The target, a MarR family DNA-binding transcriptional regulator: MNTRRETSTNSDRLQALAEFRYVLRRFLHFSEKAAARVGVAPQQHQLLLQVAGRPAGEPATVGYLAERLSLRHHSVVELSDRCVEAGLLVREPDPRDRRAVLLRLTPEGLRMLEELSDDHTRELHELGPQMIEALGRLVR

The starting binder, a nanobody: QVQLVESGGGLVQPRGSLRLSCAASGFTFSSYRMSWYRQAPGKEREMVSTIFLSGSGTNYSDSVKGRFTISRDNAKNTVYLHMNSLKPEDTAVYYCNAARGSDSPWGQGTQVTVSS

Backbone model:
């Protein structure tokens, strides 16, 4: 693009926003169907992902996960109960704070998460270029 | 040849019970997650319940939790769905599914009809 006029920039912006929202919607729909195929709810998948993908040194507390998932504390407790019942997650006492509980993936939970992550990475290989292009038009 | 064969469907009165079975052959049953799905006319197929490799790890949709129980018998290569307190909204074709990685064979389904 050699020149940007106010009208052209606004039309390009609306097109980029529309494309970004379209690709995001397609990815989220794929993600929900992928979780269902392995027998978990989308939020169970996201909980496992946030536990496994937390930064080094960050304890997997209910408080941390509530922030990452934008959920209330009690909702994370209920969600983790379902993951424990499914055999995907365990609770352990925090050795550094006896009043805190840490969440950890079981071997089955990690294997399932790796399968889902492979599926999602493959889908992003197809959808990612469109999202990158739309964002490039927006943030450059 | 991989096969999943569902049985045990039928017509049942409200608040009644049924046991569905799914017999598996042609693969190492104990290495697969086993699930039941259902599809009512005009609706998308939905997950009902899953039983994981350990046999003690289970997951249920909200609509059936407390009423349905999934179990597996690895010696018989069979997964079961015990359905209690059946409601008309449970009417659907029920499908058995096995999953390991990208391999996810399906059964042909068995009809469950709960009279209104």
């Amino acid at each position: 693009m050699n020149t940007r006029r106010e009208t052209s920039t606004n039309s390009d912006r609306l097109q980029a926003l529309a494309e970004f929202r379209y690709v995001l919607r397609r990815f989220l729909h794929f993600s929900e169907k992928a979780a269902a195929r392995v027998g978990v709810a989308p939020q169970q998948h996201q909980l496992l992902l946030q536990v496994a993908g937390r930064p080094a040194g960050e304890p997997a507390t209910v408080g941390y996960l509530a922030e990452r998932l934008s959920l209330r504390h009690h909702s994370v407790v209920e969600l983790s109960d379902r993951c424990v019942e499914a055999g995907l997650l365990v609770r352990e006492p925090d050795p550094r704070d006896r009043r805190a509980v840490l969440l950890r993936l079981t071997p089955e939970g990690l294997r399932m998460l790796e399968e889902l992550s492979d599926d999602h990475t493959r889908e992003l290989h197809e959808l990612g270029p469109q999202m990158i292009e739309a964002l490039g038009r927006l943030v450059r | 040849q991989v096969q999943l064969v569902e049985s045990g469907g039928g017509l049942v009165q409200p608040r009644g019970s049924l046991r569905l079975s799914c017999a598996a052959s042609g693969f190492t049953f104990s290495s697969y997650r086993m699930s039941w799905y259902r599809q009512a006319p005009g609706k998308e197929r939905e997950m009902v319940s899953t039983i994981f490799l350990s046999g003690s790890g289970t997951n249920y949709s909200d609509s059936v939790k407390g009423r349905f129980t999934i179990s597996r018998d690895n010696a018989k290569n069979t997964v079961y769905l015990h359905m209690n307190s059946l409601k008309p909204e449970d009417t659907a074709v029920y499908y058995c599914n096995a999953a390991r990685g990208s391999d996810s064979p399906w059964g042909q389904g068995t009809q469950v009809t709960v009279s209104s």

The site spans several target helices and the loops around Gly39 and Leu88. Binder Phe52 rests against target Ala86, Leu88 and Glu108, while binder Met47 and Thr50 cover target Gly39. Salt bridges join binder Arg33 to target Glu108 and Glu115, binder Asp62 to target Arg82, and binder Lys65 to target Glu85.

All structures and outcomes here are computed predictions, untested by experiment. Numbering runs sequentially along each chain, without an antibody scheme. Every replacement is made in the binder, on the best version so far, called the working design.

## Leu53Ile/Gly55Asn

In CDR2, Leu53 grazes target Glu108 and Arg111, while Gly55 has no lasting contact. Does the Leu53Ile/Gly55Asn variant bind more tightly than the starting design?

Prediction: Yes, more tightly, and it becomes the working design. Ile53 makes a backbone hydrogen bond to target Glu108, and binder Asn59 now touches target Ala86. The loop may sit better, though neither replacement can be credited alone.

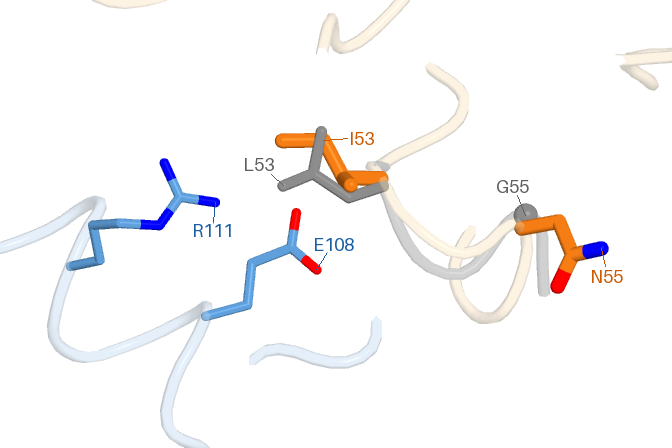
Leu53Ile/Gly55Asn near target Glu108 and Arg111, with old side chains gray, new ones orange and target residues blue. Throughout, dashed lines are the polar contacts of just the one model drawn; the text goes by what most predictions agree on, which may be fewer bonds.

## Arg33His/Asn59Ile

Arg33 in CDR1 touches target Val38 and pairs with Glu115. Asn59 in CDR2 hydrogen-bonds to target Gln44 and the Gly39 backbone, and touches Ala86. How does Arg33His/Asn59Ile stack up against the working design on binding?

Prediction: Far behind it. No reliable bound arrangement emerges. Histidine is shorter than arginine and mostly neutral, and isoleucine's side chain cannot hydrogen-bond, so either could be responsible.

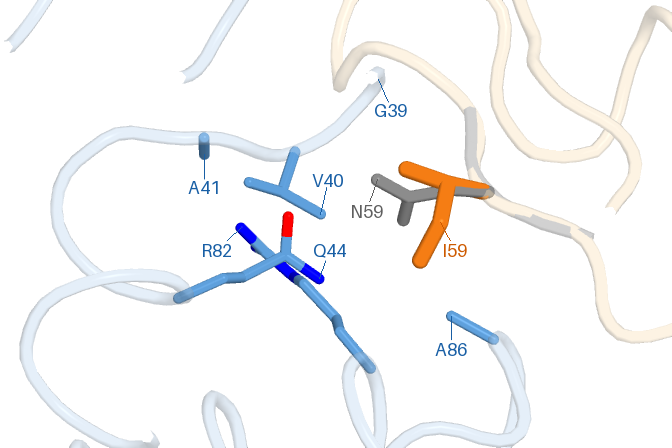
Asn59Ile overlaid on the earlier pose, near target Gly39, Gln44 and Ala86.

## Gly57Ser/Asn59Leu

Gly57 in CDR2 skims target Glu85, Ala86 and Gly87, and Asn59 bonds to target Gly39 and Gln44. What does Gly57Ser/Asn59Leu do to affinity?

Prediction: Lowers it sharply. The binder's placement becomes uncertain, perhaps because leucine forfeits the hydrogen bonds or serine crowds the target loop.

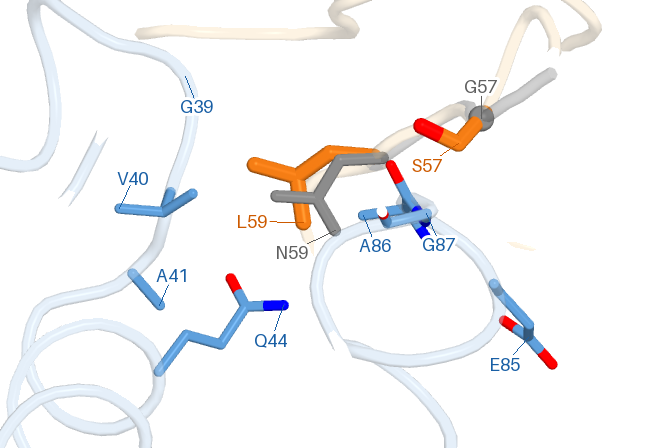
Gly57Ser/Asn59Leu overlaid on the earlier pose, near target Gly39, Gln44 and Ala86.

## Ser56Asn

Ser56 in CDR2 has no stable contact with the target. Does the Ser56Asn variant bind more tightly than the working design?

Prediction: Yes, more tightly, and the replacement is carried forward. Asn56 has no stable contact either, so the contacts do not explain the gain.

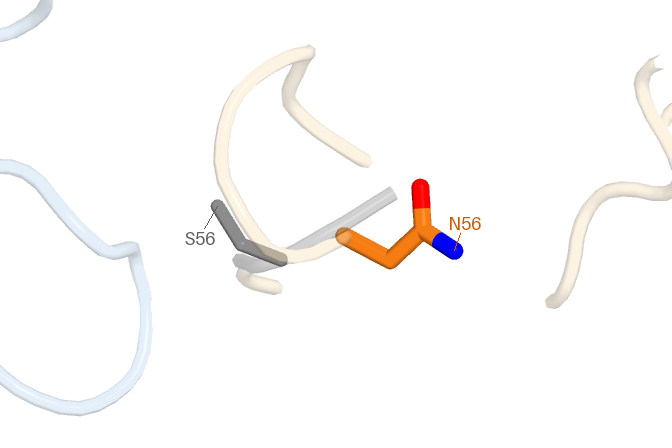
Ser56Asn, with no target residue close enough to draw.

## Thr58Leu

Thr58 in CDR2 hydrogen-bonds, backbone to backbone, with target Glu85 and Ala86. How does Thr58Leu compare with the working design on binding?

Prediction: Far behind it. Those bonds persist and binder Tyr37 gains packing against target Ala36, which leaves the drop unexplained. Threonine's preference for an extended backbone may help hold this stretch in shape.

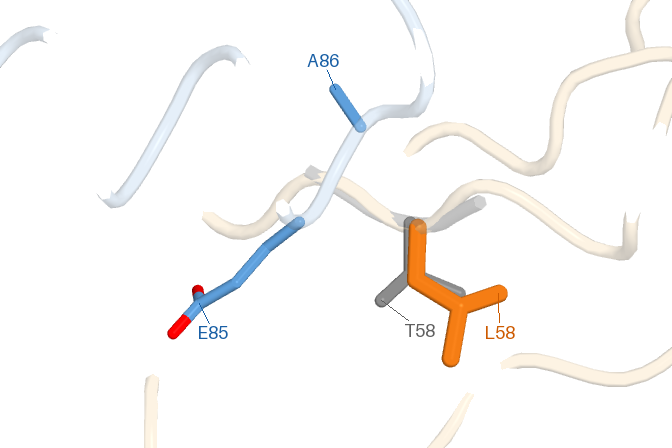
Thr58Leu beside target Glu85 and Ala86.

## Phe52Pro

Phe52 in CDR2 lies against target Ala86, Leu88, Glu108 and Met112. What does Phe52Pro do to affinity?

Prediction: Lowers it greatly. The variant finds no convincing position on the target. Proline probably leaves this largely hydrophobic patch uncovered and may also distort the loop.

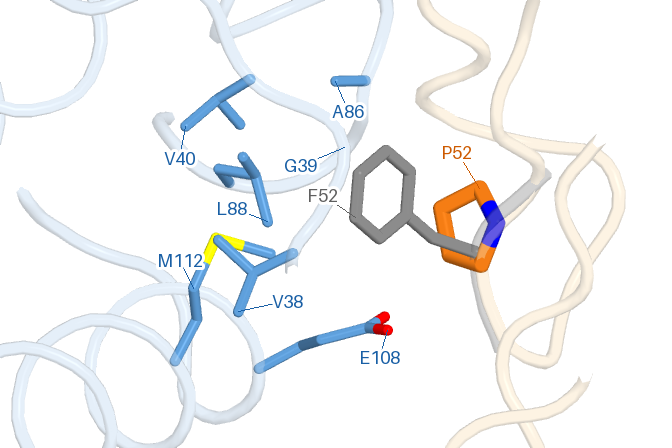
Phe52Pro overlaid on the earlier pose, near target Ala86, Leu88 and Met112.

## Arg33Glu/Gly57Asp

Arg33 touches target Val38 and pairs with Glu115, while Gly57 brushes target Glu85 through Gly87. Does the Arg33Glu/Gly57Asp variant bind more tightly than the working design?

Prediction: No, far less tightly. The complex is poorly defined. Both replacements bring negative charge toward target glutamates, so repulsion at either position is plausible.

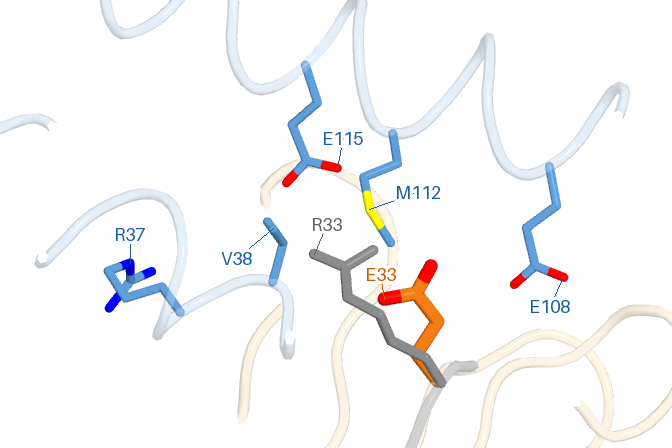
Arg33Glu overlaid on the earlier pose, near target Val38, Glu108 and Glu115.

## Thr50Ile/Ser54Thr

In CDR2, Thr50 sits against target Gly39, and Ser54 touches target Glu108, making backbone and side-chain hydrogen bonds. How does Thr50Ile/Ser54Thr stack up against the working design on binding?

Prediction: Far behind it. No dependable binding geometry appears. Each replacement adds only a little bulk, which suggests that at least one position needs a precise fit.

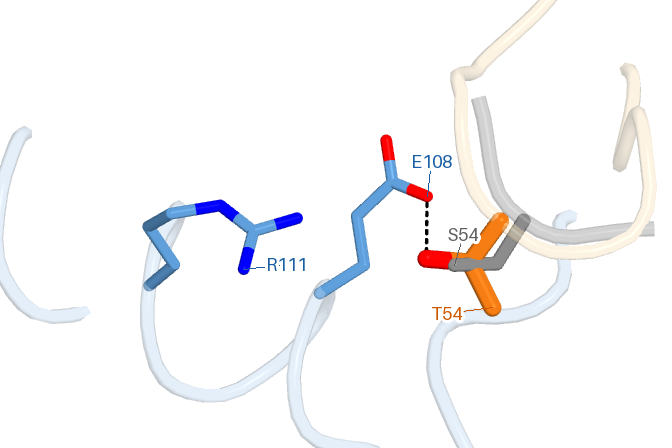
Ser54Thr beside target Glu108 and Arg111.

## Gly57Arg

Gly57 makes only glancing contact with target Glu85, Ala86 and Gly87. What does Gly57Arg do to affinity?

Prediction: Lowers it steeply. The binder cannot be placed with confidence, although arginine might in principle pair with target Glu85. There may be no room for a side chain, or the loop may need backbone angles that favor glycine.

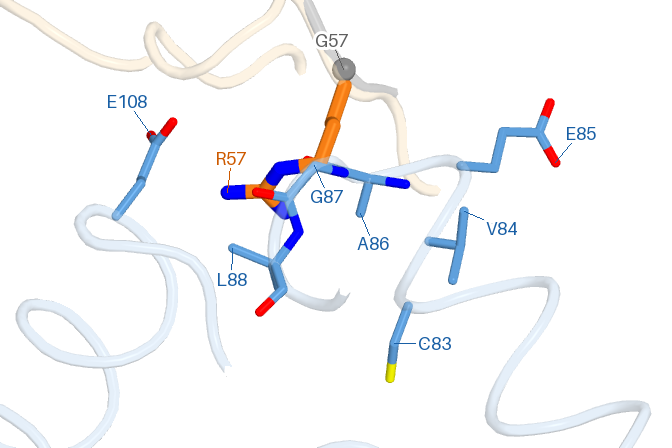
Gly57Arg overlaid on the earlier pose, near target Glu85, Ala86 and Gly87.

## Phe52Leu

The Phe52 ring covers target Ala86, Leu88, Glu108 and Met112. Does the Phe52Leu variant bind more tightly than the working design?

Prediction: No, much less tightly. It has no clear bound position. Leucine is also hydrophobic, so the patch seems to need the ring's size and flat shape as well.

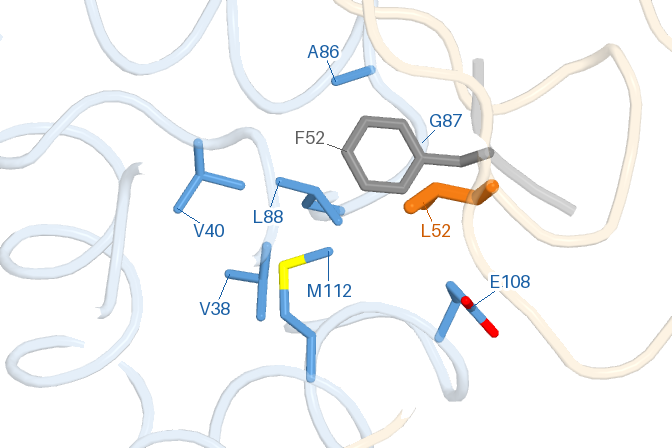
Phe52Leu among target Ala86, Leu88, Glu108 and Met112.

## Thr50Asn/Ser54Lys

Thr50 rests on target Gly39, and Ser54 hydrogen-bonds to target Glu108. Where does Thr50Asn/Ser54Lys stand against the working design on binding?

Prediction: Far behind it. The interface is too uncertain to read. Asparagine may fit poorly over target Gly39, or lysine, despite its complementary charge, may be too long to reproduce serine's bonds.

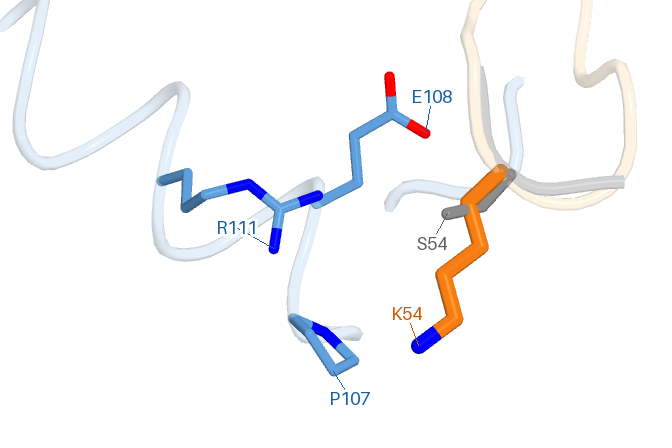
Ser54Lys overlaid on the earlier pose, near target Pro107, Glu108 and Arg111.

## Asn59Asp/Ser104Gln

Asn59 hydrogen-bonds to target Gln44 and the Gly39 backbone, while Ser104 in CDR3 has no regular target partner. What does Asn59Asp/Ser104Gln do to affinity?

Prediction: Lowers it greatly. No trustworthy complex results. Aspartate keeps asparagine's shape but lacks its hydrogen-bond donor, a plausible cause, though Gln104 may contribute.

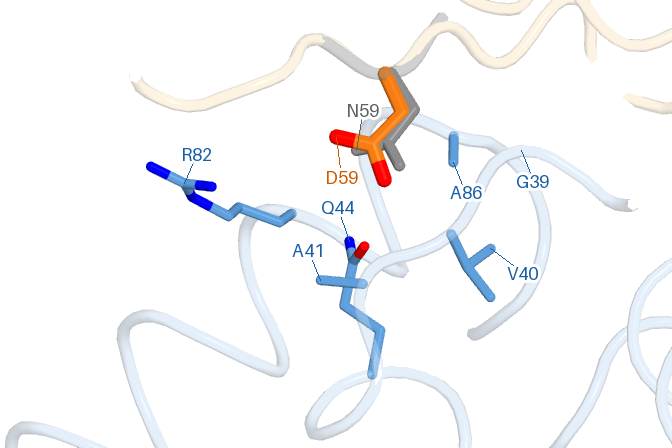
Asn59Asp overlaid on the earlier pose, near target Gly39, Gln44 and Arg82.

## Gly57Ser/Thr58Ile

Gly57 skims target Glu85 through Gly87, and Thr58 pairs its backbone with target Glu85 and Ala86. Does the Gly57Ser/Thr58Ile variant bind more tightly than the working design?

Prediction: No, far less tightly. Its placement is unresolved. Isoleucine keeps threonine's branching, so the lost hydroxyl, the extra bulk or the loss of the neighboring glycine may be responsible.

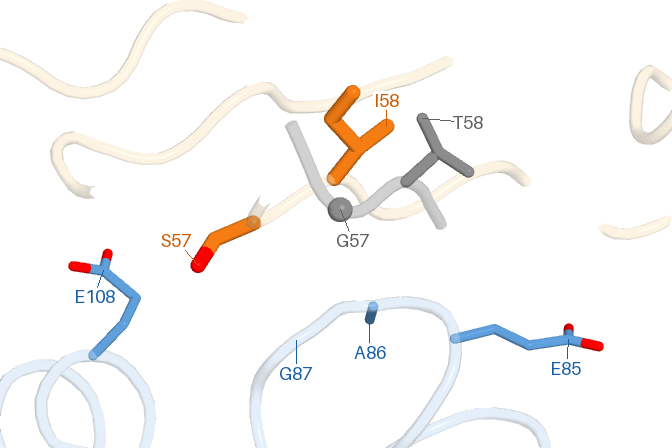
Gly57Ser/Thr58Ile beside target Glu85, Ala86 and Gly87.

## Ile53Glu/Ser54Tyr

Ile53 and Ser54 both hydrogen-bond to target Glu108. How does Ile53Glu/Ser54Tyr stack up against the working design on binding?

Prediction: Behind it. Glu53 holds no lasting contact, Tyr54 leans on target Glu108 without hydrogen bonds, and binder Phe52 loses touch with target Leu88 and Glu108. Added charge or bulk probably shifts the loop away.

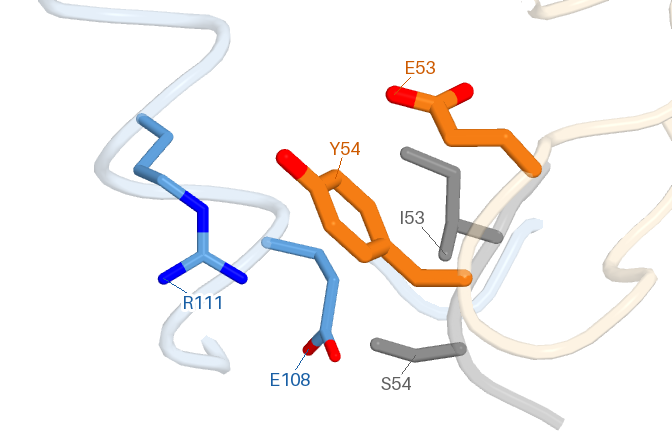
Ile53Glu/Ser54Tyr beside target Glu108 and Arg111.

## Ser54Arg/Thr58Arg

Ser54 bonds to target Glu108, and Thr58 to the backbone of target Glu85 and Ala86. What does Ser54Arg/Thr58Arg do to affinity?

Prediction: Lowers it sharply. Arg54 finds no stable partner, Arg58 keeps only the bond to target Glu85, and binder Ile53 loses its bond to target Glu108. Positive charge near these glutamates apparently cannot make up for a disrupted backbone fit.

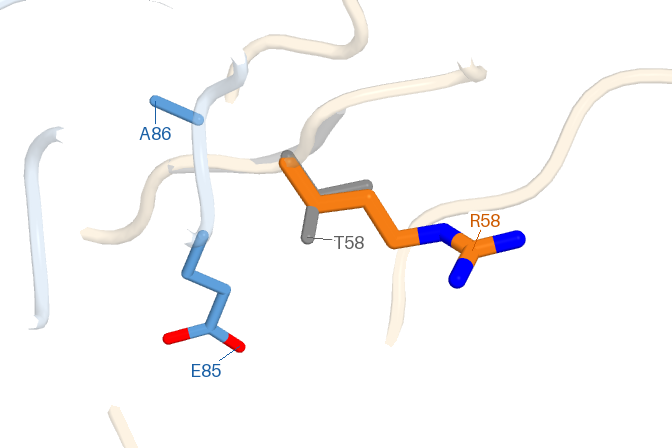
Thr58Arg beside target Glu85 and Ala86.

## Ser54Asp/Gly101Tyr

Ser54 touches and hydrogen-bonds to target Glu108, while Gly101 in CDR3 just reaches target Glu115. Does the Ser54Asp/Gly101Tyr variant bind more tightly than the working design?

Prediction: Yes, more tightly, and both replacements enter the working design. Asp54 keeps the packing and backbone bond with target Glu108 and adds a salt bridge to target Arg111, which may outweigh the like charge of Glu108. Tyr101 makes no consistent contact, and binder Ala99 takes over from Arg33 in touching target Val38. Either replacement could contribute to the gain.

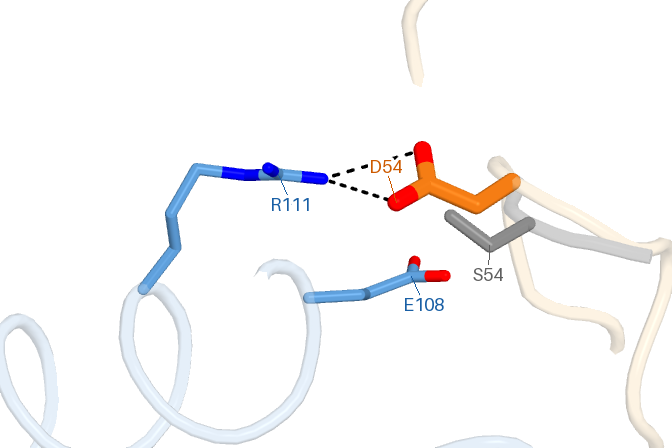
Ser54Asp beside target Glu108 and Arg111.

## Tyr101Val

Tyr101 in CDR3 has no settled contact with the target. How does Tyr101Val compare with the working design on binding?

Prediction: Ahead of it, so valine is kept. Val101 nestles against target Glu115, Leu116 and Asp119 and makes backbone hydrogen bonds to target Arg37 and Glu115. Binder Arg33 gains a bond to the target's Val38 backbone, while binder Tyr37 loses one to its Ala36 backbone. Compact valine probably fits where tyrosine cannot.

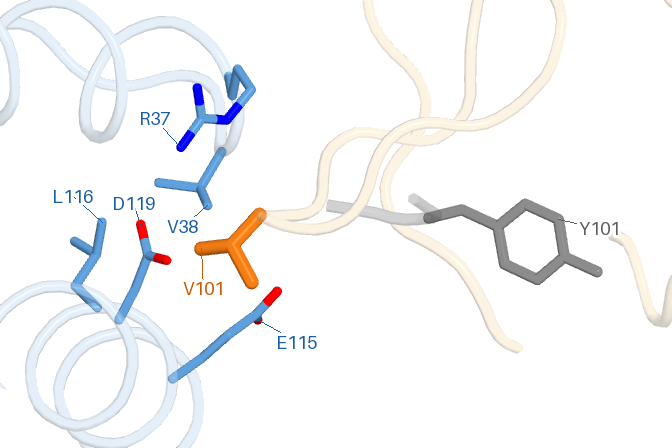
Tyr101Val near target Arg37, Glu115, Leu116 and Asp119, with the old binder overlaid on the new pose.

## Arg33Val

Arg33 hydrogen-bonds to the backbone of target Val38 and forms a salt bridge with target Glu115. What does Arg33Val do to affinity?

Prediction: Lowers it greatly. No reliable bound arrangement remains, probably because valine has neither the reach nor the charge for these interactions.

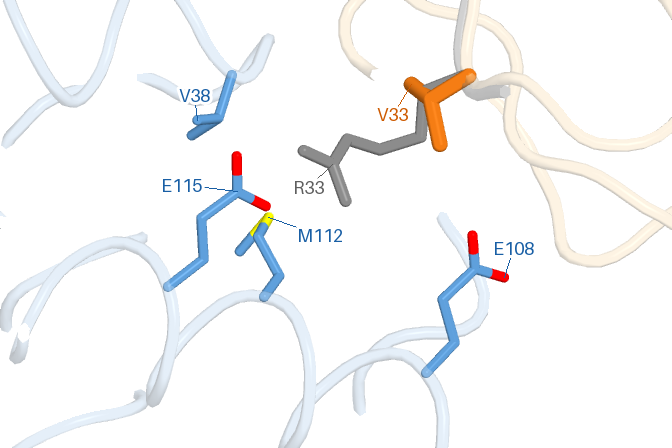
Arg33Val overlaid on the earlier pose, near target Val38 and Glu115.

## What does this target want from a binder?

The best design overall carries Leu53Ile/Ser54Asp/Gly55Asn/Ser56Asn/Gly101Val. It is predicted to bind far more tightly than the starting nanobody, with a confidently modelled interface.

Its sequence: QVQLVESGGGLVQPRGSLRLSCAASGFTFSSYRMSWYRQAPGKEREMVSTIFIDNNGTNYSDSVKGRFTISRDNAKNTVYLHMNSLKPEDTAVYYCNAARVSDSPWGQGTQVTVSS

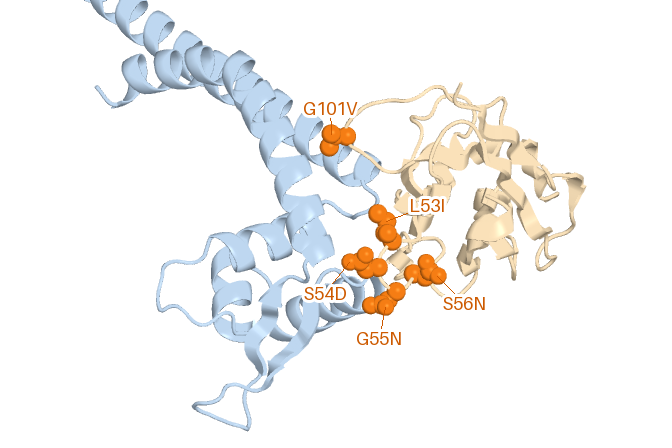
The whole final complex, with the target pale blue, the binder pale orange and side chains that differ from the start as orange spheres.

The predictions favor a long, positive arginine at binder position 33 to reach target Glu115, and a phenylalanine ring at 52 to cover target Ala86 and Leu88. They also favor glycine at 57 and threonine at 58, where the binder backbone pairs with target Glu85 and Ala86. A single replacement at each of these positions causes a large predicted loss. Binder Thr50 over target Gly39, and binder Asn59 with its amide bonding to target Gly39 and Gln44, also look worth keeping, though that evidence comes only from paired replacements. The framework salt bridges from Asp62 and Lys65 persist, but their importance is untested.

Around this core, the predictions favor a compact valine at 101 against the target helix bearing Glu115 and Leu116. They also favor keeping the backbone bonds from positions 53 and 54 to target Glu108, with a short acidic side chain at 54 reaching target Arg111, although neither position is tested alone. Asparagine at 56 helps for no evident reason.

The changes to avoid, on these predictions, are removing the positive charge at 33 or the ring at 52, adding a side chain at 57 and enlarging 58. Less certainly, they include bulky residues at 54 and loss of the amide at 59. A nearby target glutamate is not reason enough to add arginine or lysine, since every variant that does so is predicted to bind far less tightly.